Student: A leucine sits in a loop of this site, right beside another, offering an oily patch to any binder. The target is a T9SS type A sorting domain-containing protein from Rhodothermus.

Target sequence: MDAHGVEDEVKETPKTFVVYQNYPNPFHPRTAIRFDLPEAGDVRVEVFNLLGEKVATLYEGFMSAGVGKTLRWDAVGFPSGVYFYRVSLNSRYVEVKKMVLVK

Starting minibinder: SLMKEKEEATKKQEKLIKEGRYQEAIDLMAEFRANLAKKYPELKPYLSEEYFSGMPKMTDEQFEKFRKDFMKKLKELEAQQ

Predicted complex (target, then binder):
């Protein structure tokens, strides 16, 4: 049994996919959407209204794994209302949350 | 009509938000869907809270198809009124 002095690297990659509640919420009209990615891949962050119509795409593209990914939405020109945002990673990890826009 | 119900729900939500009644505005989304499912049974597959809670389990392709099918069904019902 050979012993080597090399230990595995400590990685700060999160173990789970987490989507946080936007902050501030309610928002006026700026908010931040934060999420943790347990693996690299294709990310979509989309916003929908009461009727399920897509009103914004905040991100669509590649992201590396990591904690604290942050996107901002400046909802100028949108009416006050309840919206929801959907965050997906690799079309496999998905979370949806609601947010309240106040003008 | 379906159009009128959509307009009334939107106006109610906006009023609640202006009055600072945010949780009630959120709850109105579920109430609106429950009322539509009662009045338009063919919309039921798209409107239950159990089904809406399942949205995170859909792939991007499944979700897009679901949304398109729902919007199409809404348009068809609106045209019949």
């Amino acid at each position: 049994m050979d012993a080597h002095g090399v230990e595995d690297e400590v990685k700060e990659t999160p173990k789970t996919f987490v989507v946080y509640q936007n902050y501030p919420n309610p928002f006026h009209p700026r908010t931040a959407i934060r999420f943790d990615l347990p693996e690299a891949g294709d990310v979509r962050v989309e916003v929908f209204n009461l009727l399920g119509e897509k009103v914004a795409t905040l991100y669509e593209g590649f992201m590396s794994a990591g904690v604290g990914k942050t996107l901002r939405w400046d909802a100028v020109g949108f009416p006050s209302g309840v919206y929801f945002y959907r965050v997906s990673l690799n079309s496999r990890y998905v979370e949806v949350k609601k947010m309240v826009l106040v003008k | 009509s379906l159009m009128k119900e959509k307009e009334e729900a939107t106006k109610k939500q906006e009023k609640l938000i202006k009055e600072g009644r945010y949780q009630e505005a959120i709850d109105l989304m579920a109430e609106f869907r429950a009322n539509l499912a009662k009045k338009y049974p063919e919309l039921k597959p798209y409107l239950s809270e159990e089904y809406f809670s399942g949205m995170p389990k859909m792939t991007d392709e499944q979700f897009e198809k679901f949304r398109k099918d729902f919007m199409k069904k809404l348009k068809e019902l609106e045209a019949q009124q």

Tutor: That is the target's L50, next to L51. Our structures are computed rather than measured, so every effect on binding is a prediction too. Each round makes substitutions in the baseline, the best binder so far.

Student: What happens to binding when the binder carries Q13D and F63A?

Tutor: It probably deteriorates sharply. Q13, in helix 1, hydrogen-bonds to the backbone of target V82, while F63, in helix 4, rests against target F48 and R86. Aspartate cannot donate that kind of bond and alanine lacks the ring, but the variant has no reliable placement, and either could be responsible.

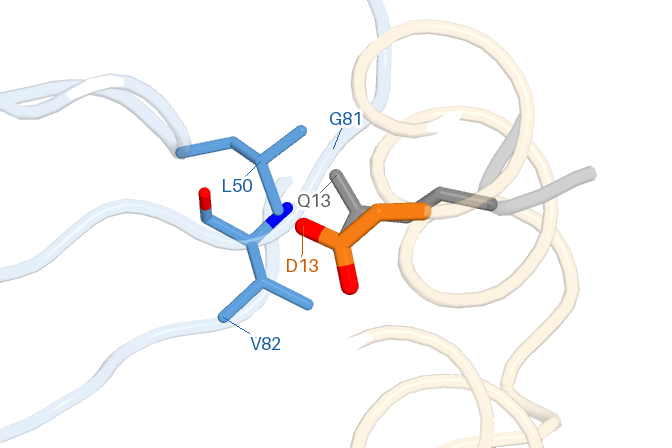
Q13D overlaid on the earlier pose near target L50, G81 and V82, with the old side chain gray, the new one orange and target residues blue. Dashes in these pictures mark polar contacts in a single prediction; the text counts only contacts that most of the models share.

Student: Would Y22A with D60S help or hurt?

Tutor: Hurt badly, by prediction. Y22, in helix 2, covers target P26, V100 and V102. D60, in helix 4, forms salt bridges with target R44 and R86 and hydrogen bonds with S88 and S91. With both the ring and the charge gone, no convincing complex emerges.

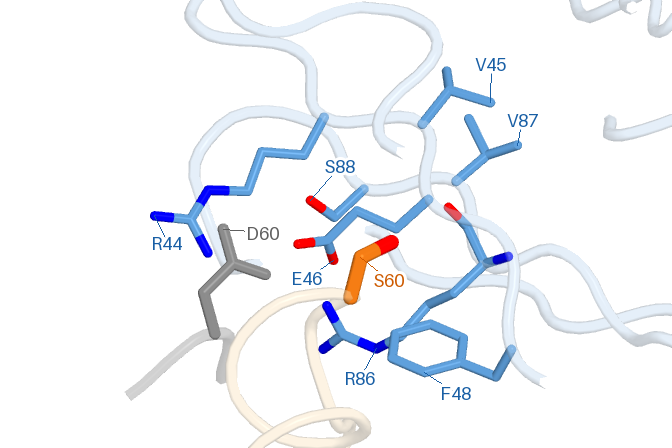
D60S overlaid on the earlier pose near target R44, R86 and S88.

Student: Does A9R cost us anything?

Tutor: Yes, binding is expected to weaken. A9, in helix 1, only grazes target L50, and arginine finds no lasting partner. A long, charged side chain seems poorly suited beside that leucine.

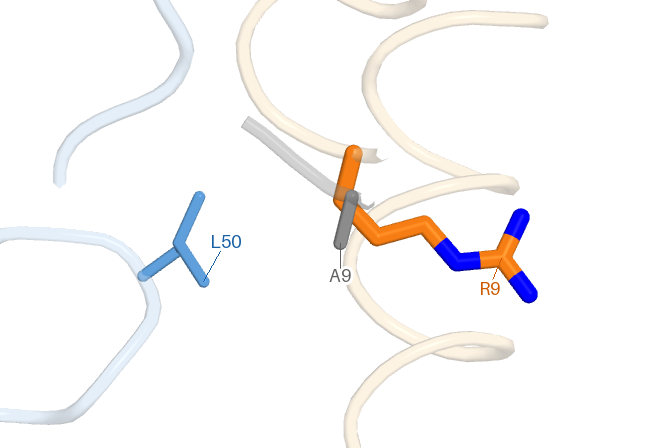
A9R beside target L50.

Student: How does binding respond to P56L and F63R?

Tutor: It probably declines. In the binder's loop, P56 touches target V94 and V96, whereas leucine reaches F48, F84 and V96 and makes a backbone hydrogen bond to R86. R63 still meets target F48 but brings positive charge near K54 and R86, and binder D60 loses target S91. Repulsion is plausible, though the substitutions aren't separated.

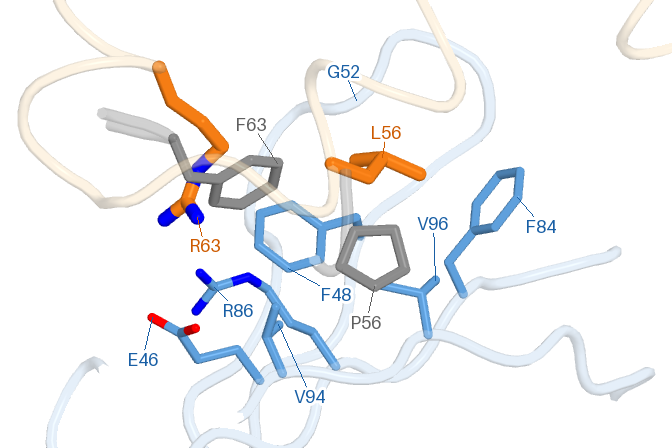
F63R and P56L among target F48, F84, R86, V94 and V96.

Student: Would R67Y help or hurt?

Tutor: It is predicted to help, and becomes the baseline. R67, in helix 4, lies against target F48 and hydrogen-bonds to the backbone of G52. Tyrosine keeps F48, leans on K54 and bonds to that lysine's backbone instead. Binder R33 also gains a bond to target L51's backbone, and binder E14 reaches target S80. A neutral side chain may sit more comfortably near the lysine.

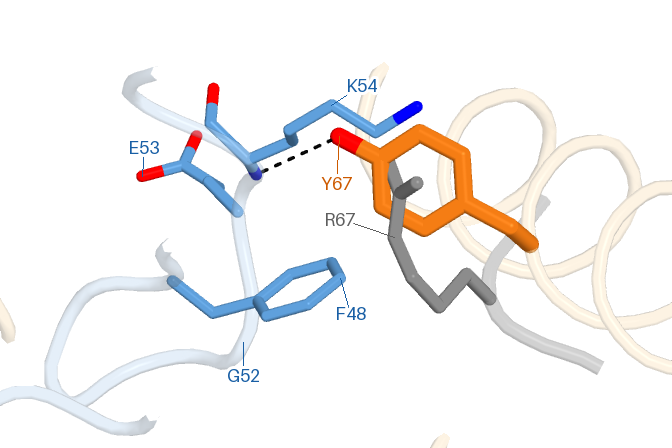
R67Y near target F48, G52, E53 and K54.

Student: Is there a cost to K6L with P56D?

Tutor: Yes, a large predicted loss. In this baseline K6, in helix 1, has a salt bridge with target E53, which leucine cannot make. P56 has no stable contact here, but aspartate could loosen the binder's loop. The variant's position is too uncertain to tell which matters.

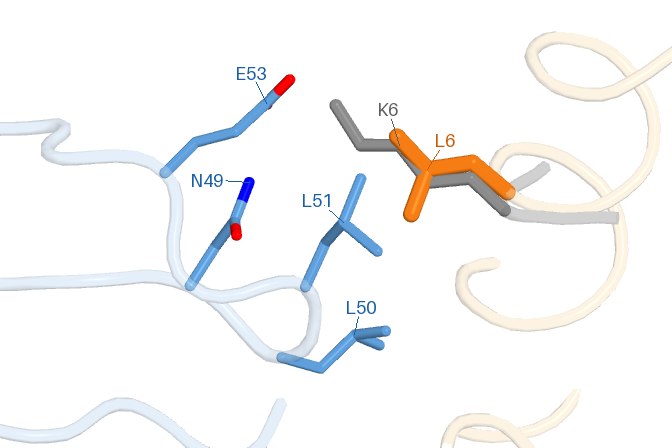
K6L near target N49, L50, L51 and E53.

Student: What happens with I17F?

Tutor: Binding probably falls steeply. I17, in helix 1, nestles among target S80, G81, V100 and V102. With phenylalanine the binder finds no dependable placement, which suggests the ring is too bulky for that space.

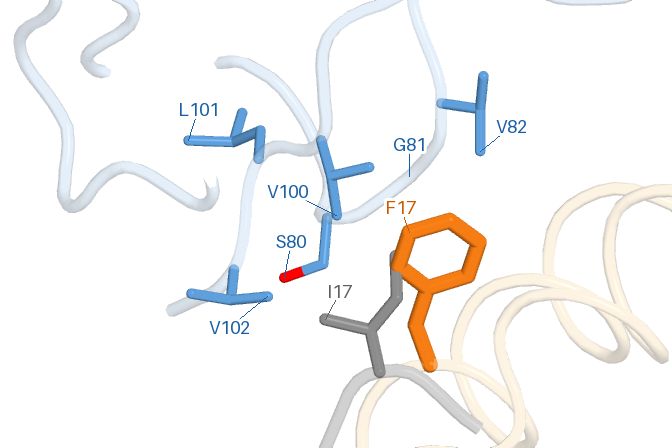
I17F among target S80, G81, V100 and V102.

Student: Does Y22G help or hurt?

Tutor: It is expected to hurt greatly. Glycine removes the ring that covers target P26, V100 and V102 and may destabilize the binder's helix 2, and the docking becomes uncertain. Here a change at 22 suffices, so the earlier Y22A and D60S result can't establish D60's importance.

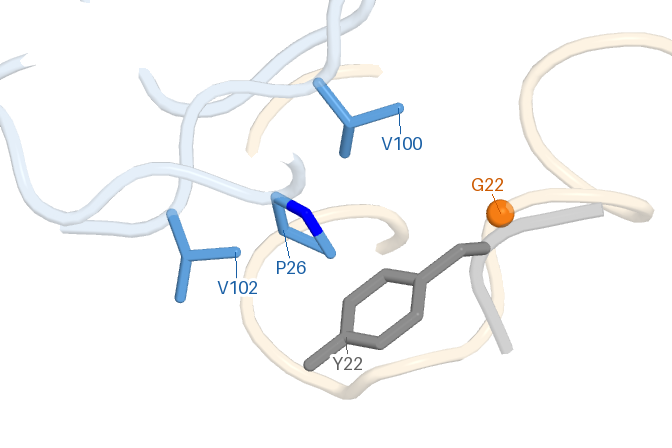
Y22G overlaid on the earlier pose near target P26, V100 and V102.

Student: Does M29W cost us binding?

Tutor: Yes, a great deal in the prediction. M29, in helix 2, fits against target L50, V82 and F84. Tryptophan keeps L50 and F84, adds K98 and hydrogen-bonds to L50's backbone, but loses V82. Those contacts don't readily explain the drop; perhaps a rigid ring fits less well than flexible methionine.

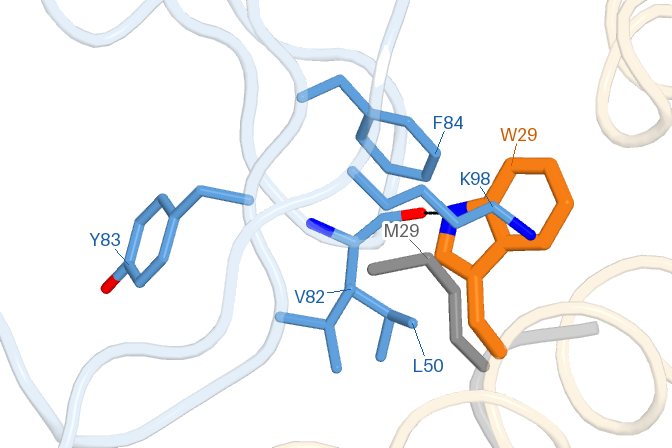
M29W near target L50, V82, F84 and K98.

Student: What does E14I do to binding?

Tutor: It probably deteriorates markedly. E14, in helix 1, touches target S80, while isoleucine turns up against F84 and V96, elsewhere on the surface. The binder has apparently shifted, so these hydrophobic contacts belong to a different arrangement.

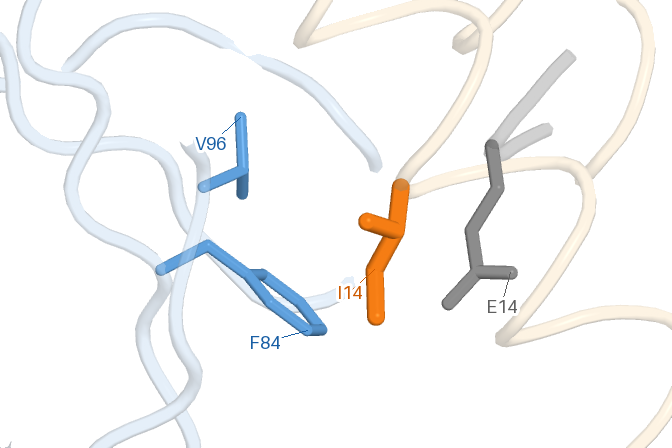
E14I near target F84 and V96, with the old binder overlaid on the new pose.

Student: Would R33Q help or hurt?

Tutor: Hurt, according to the prediction. Binder R33 hydrogen-bonds to the backbone of target L50 and L51, and glutamine retains only the L50 bond. Arginine's longer reach and broad hydrogen-donating tip probably suit that loop better.

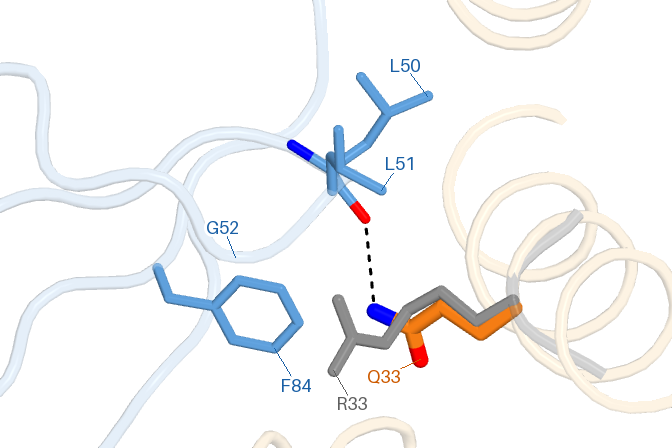
R33Q near target L50, L51 and G52.

Student: Do I17V and Y67Q cost us anything?

Tutor: No, they are predicted to gain binding, and both enter the baseline. V17 keeps only target G81 from isoleucine's contacts. Q67 stays against target F48 and trades K54 for a bond to G52's backbone. Binder E14 gains a backbone bond to target S80 and binder F52 meets target L50, though some contacts with the target's valines disappear. Smaller side chains may let the binder settle differently, but neither can take the credit alone.

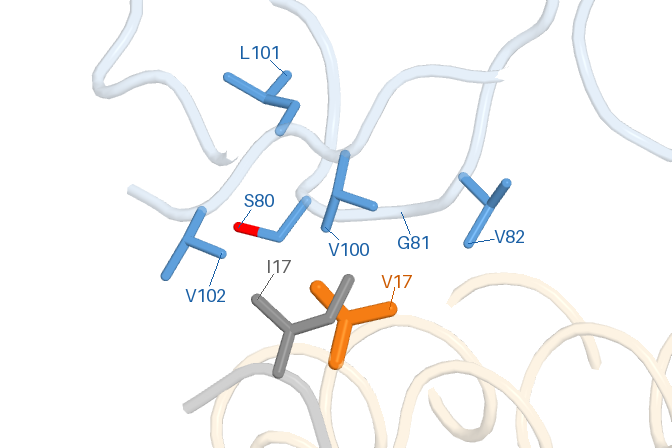
I17V near target S80, G81, V100 and V102.

Student: What happens when the binder carries G54M?

Tutor: Binding probably weakens. G54, in the binder's loop, just brushes target V96, and methionine makes no persistent contact. Binder E14 and R33 lose their backbone bonds to target S80 and L50. The loop may need glycine's flexibility.

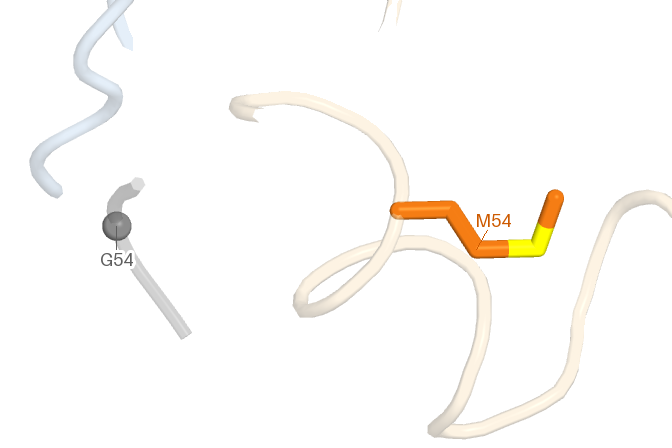
G54M, with the old binder overlaid on the new pose and no target residue close enough to draw.

Student: Would A25L with L47R help or hurt?

Tutor: The prediction is that they hurt severely. A25, in helix 2, skims target L50 and V82, whereas leucine presses against G81 and V82. L47, in helix 3, lightly touches target L51, and arginine holds on to nothing. Binder E14 loses target P79 and S80. The larger leucine might push helix 1 aside, though L47R could also be responsible.

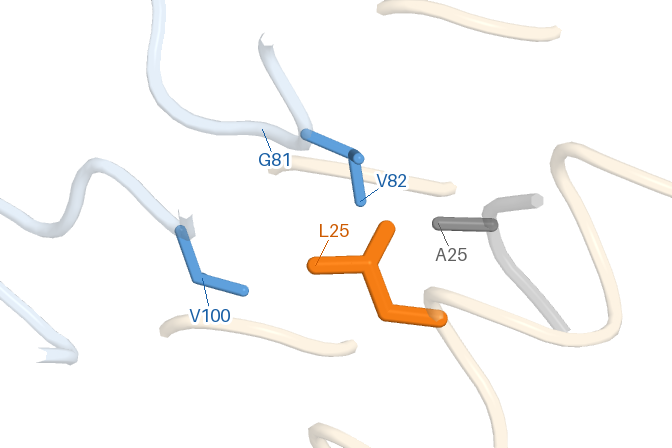
A25L near target G81, V82 and V100.

Student: Does Q13M carry a cost?

Tutor: Yes, modelled binding is weaker. Methionine lies against target L50, G81 and V82 but cannot keep glutamine's hydrogen bond to V82's backbone, and binder E14's bond to target S80 goes too. Extra hydrophobic contact apparently doesn't compensate for leaving that backbone unpaired.

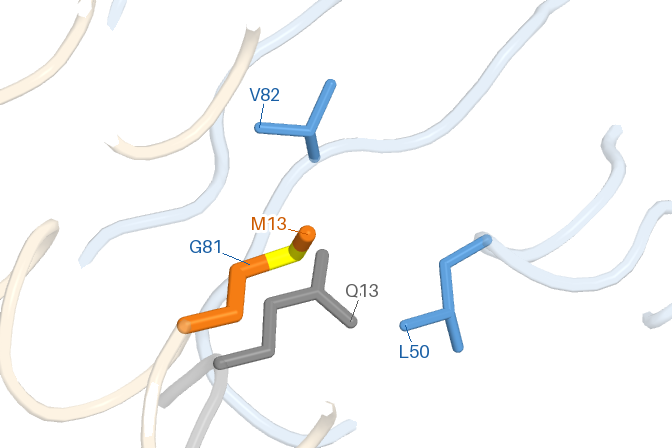
Q13M near target L50, G81 and V82.

Student: What becomes of binding with Y22K and F32V?

Tutor: It probably deteriorates. Lysine keeps target V100 but loses P26, which tyrosine covers. Position 32, also in helix 2, is marginal either way: phenylalanine grazes target L51, and valine grazes L50 and L51. Losing the tyrosine ring is a plausible cause, but F32V could disturb the binder's own core.

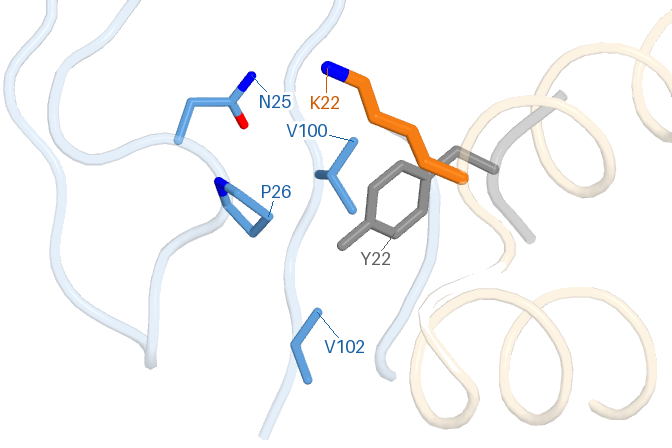
Y22K near target P26, V100 and V102.

Student: Would E14H and R33G help or hurt?

Tutor: Hurt substantially, as predicted here. Histidine preserves the bond to target S80's backbone but loses P79. Glycine gives up arginine's bond to target L50's backbone and its contact with L51, and may weaken helix 2. That agrees with R33Q, although the histidine may contribute.

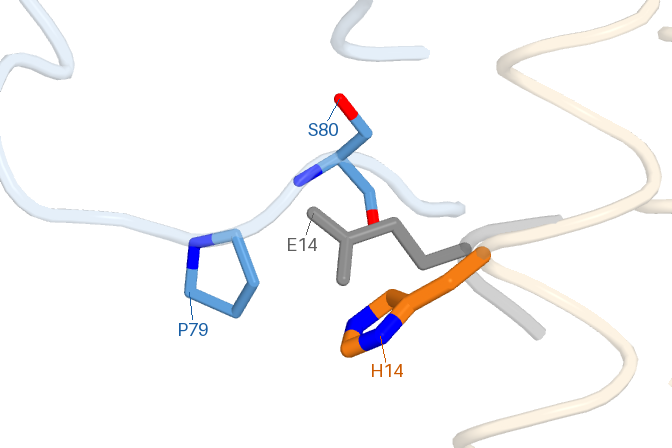
E14H beside target P79 and S80.

Student: Which design comes out best overall?

Tutor: The one with I17V and R67Q, reached by way of R67Y. It has a confidently modelled interface and is predicted to bind far better than the start.

Its sequence: SLMKEKEEATKKQEKLVKEGRYQEAIDLMAEFRANLAKKYPELKPYLSEEYFSGMPKMTDEQFEKFQKDFMKKLKELEAQQ

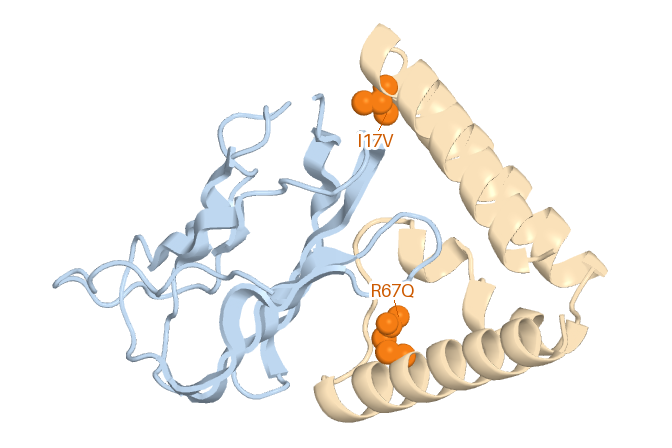
The whole final complex, with the target pale blue, the binder pale orange and side chains that differ from the start as orange spheres.

Student: So what does this target want from a binder?

Tutor: The predictions favor polar side chains that pair with its exposed backbone: binder Q13 with target V82, E14 with S80, and R33 with L50. Around those they favor hydrophobic contacts of the right size: a compact residue at 17 against target G81, a tyrosine at 22 over P26 and V100, and flexible methionine at 29 against L50. At 67, neutral tyrosine or glutamine beside target F48 features in the improved designs.

The best model also sets binder F52 against target L50, L51 and F84, F63 against F48 and R86, D60 against R44 and R86, and K6 against E53. None of these is changed alone, so their individual worth is less certain.

The predictions disfavor large rings at 17 or 29, hydrophobic replacements at 13 or 14, stripping down 22 or shortening 33, and long side chains at 9 or 54. Positive charge near target K54 and R86 also looks risky.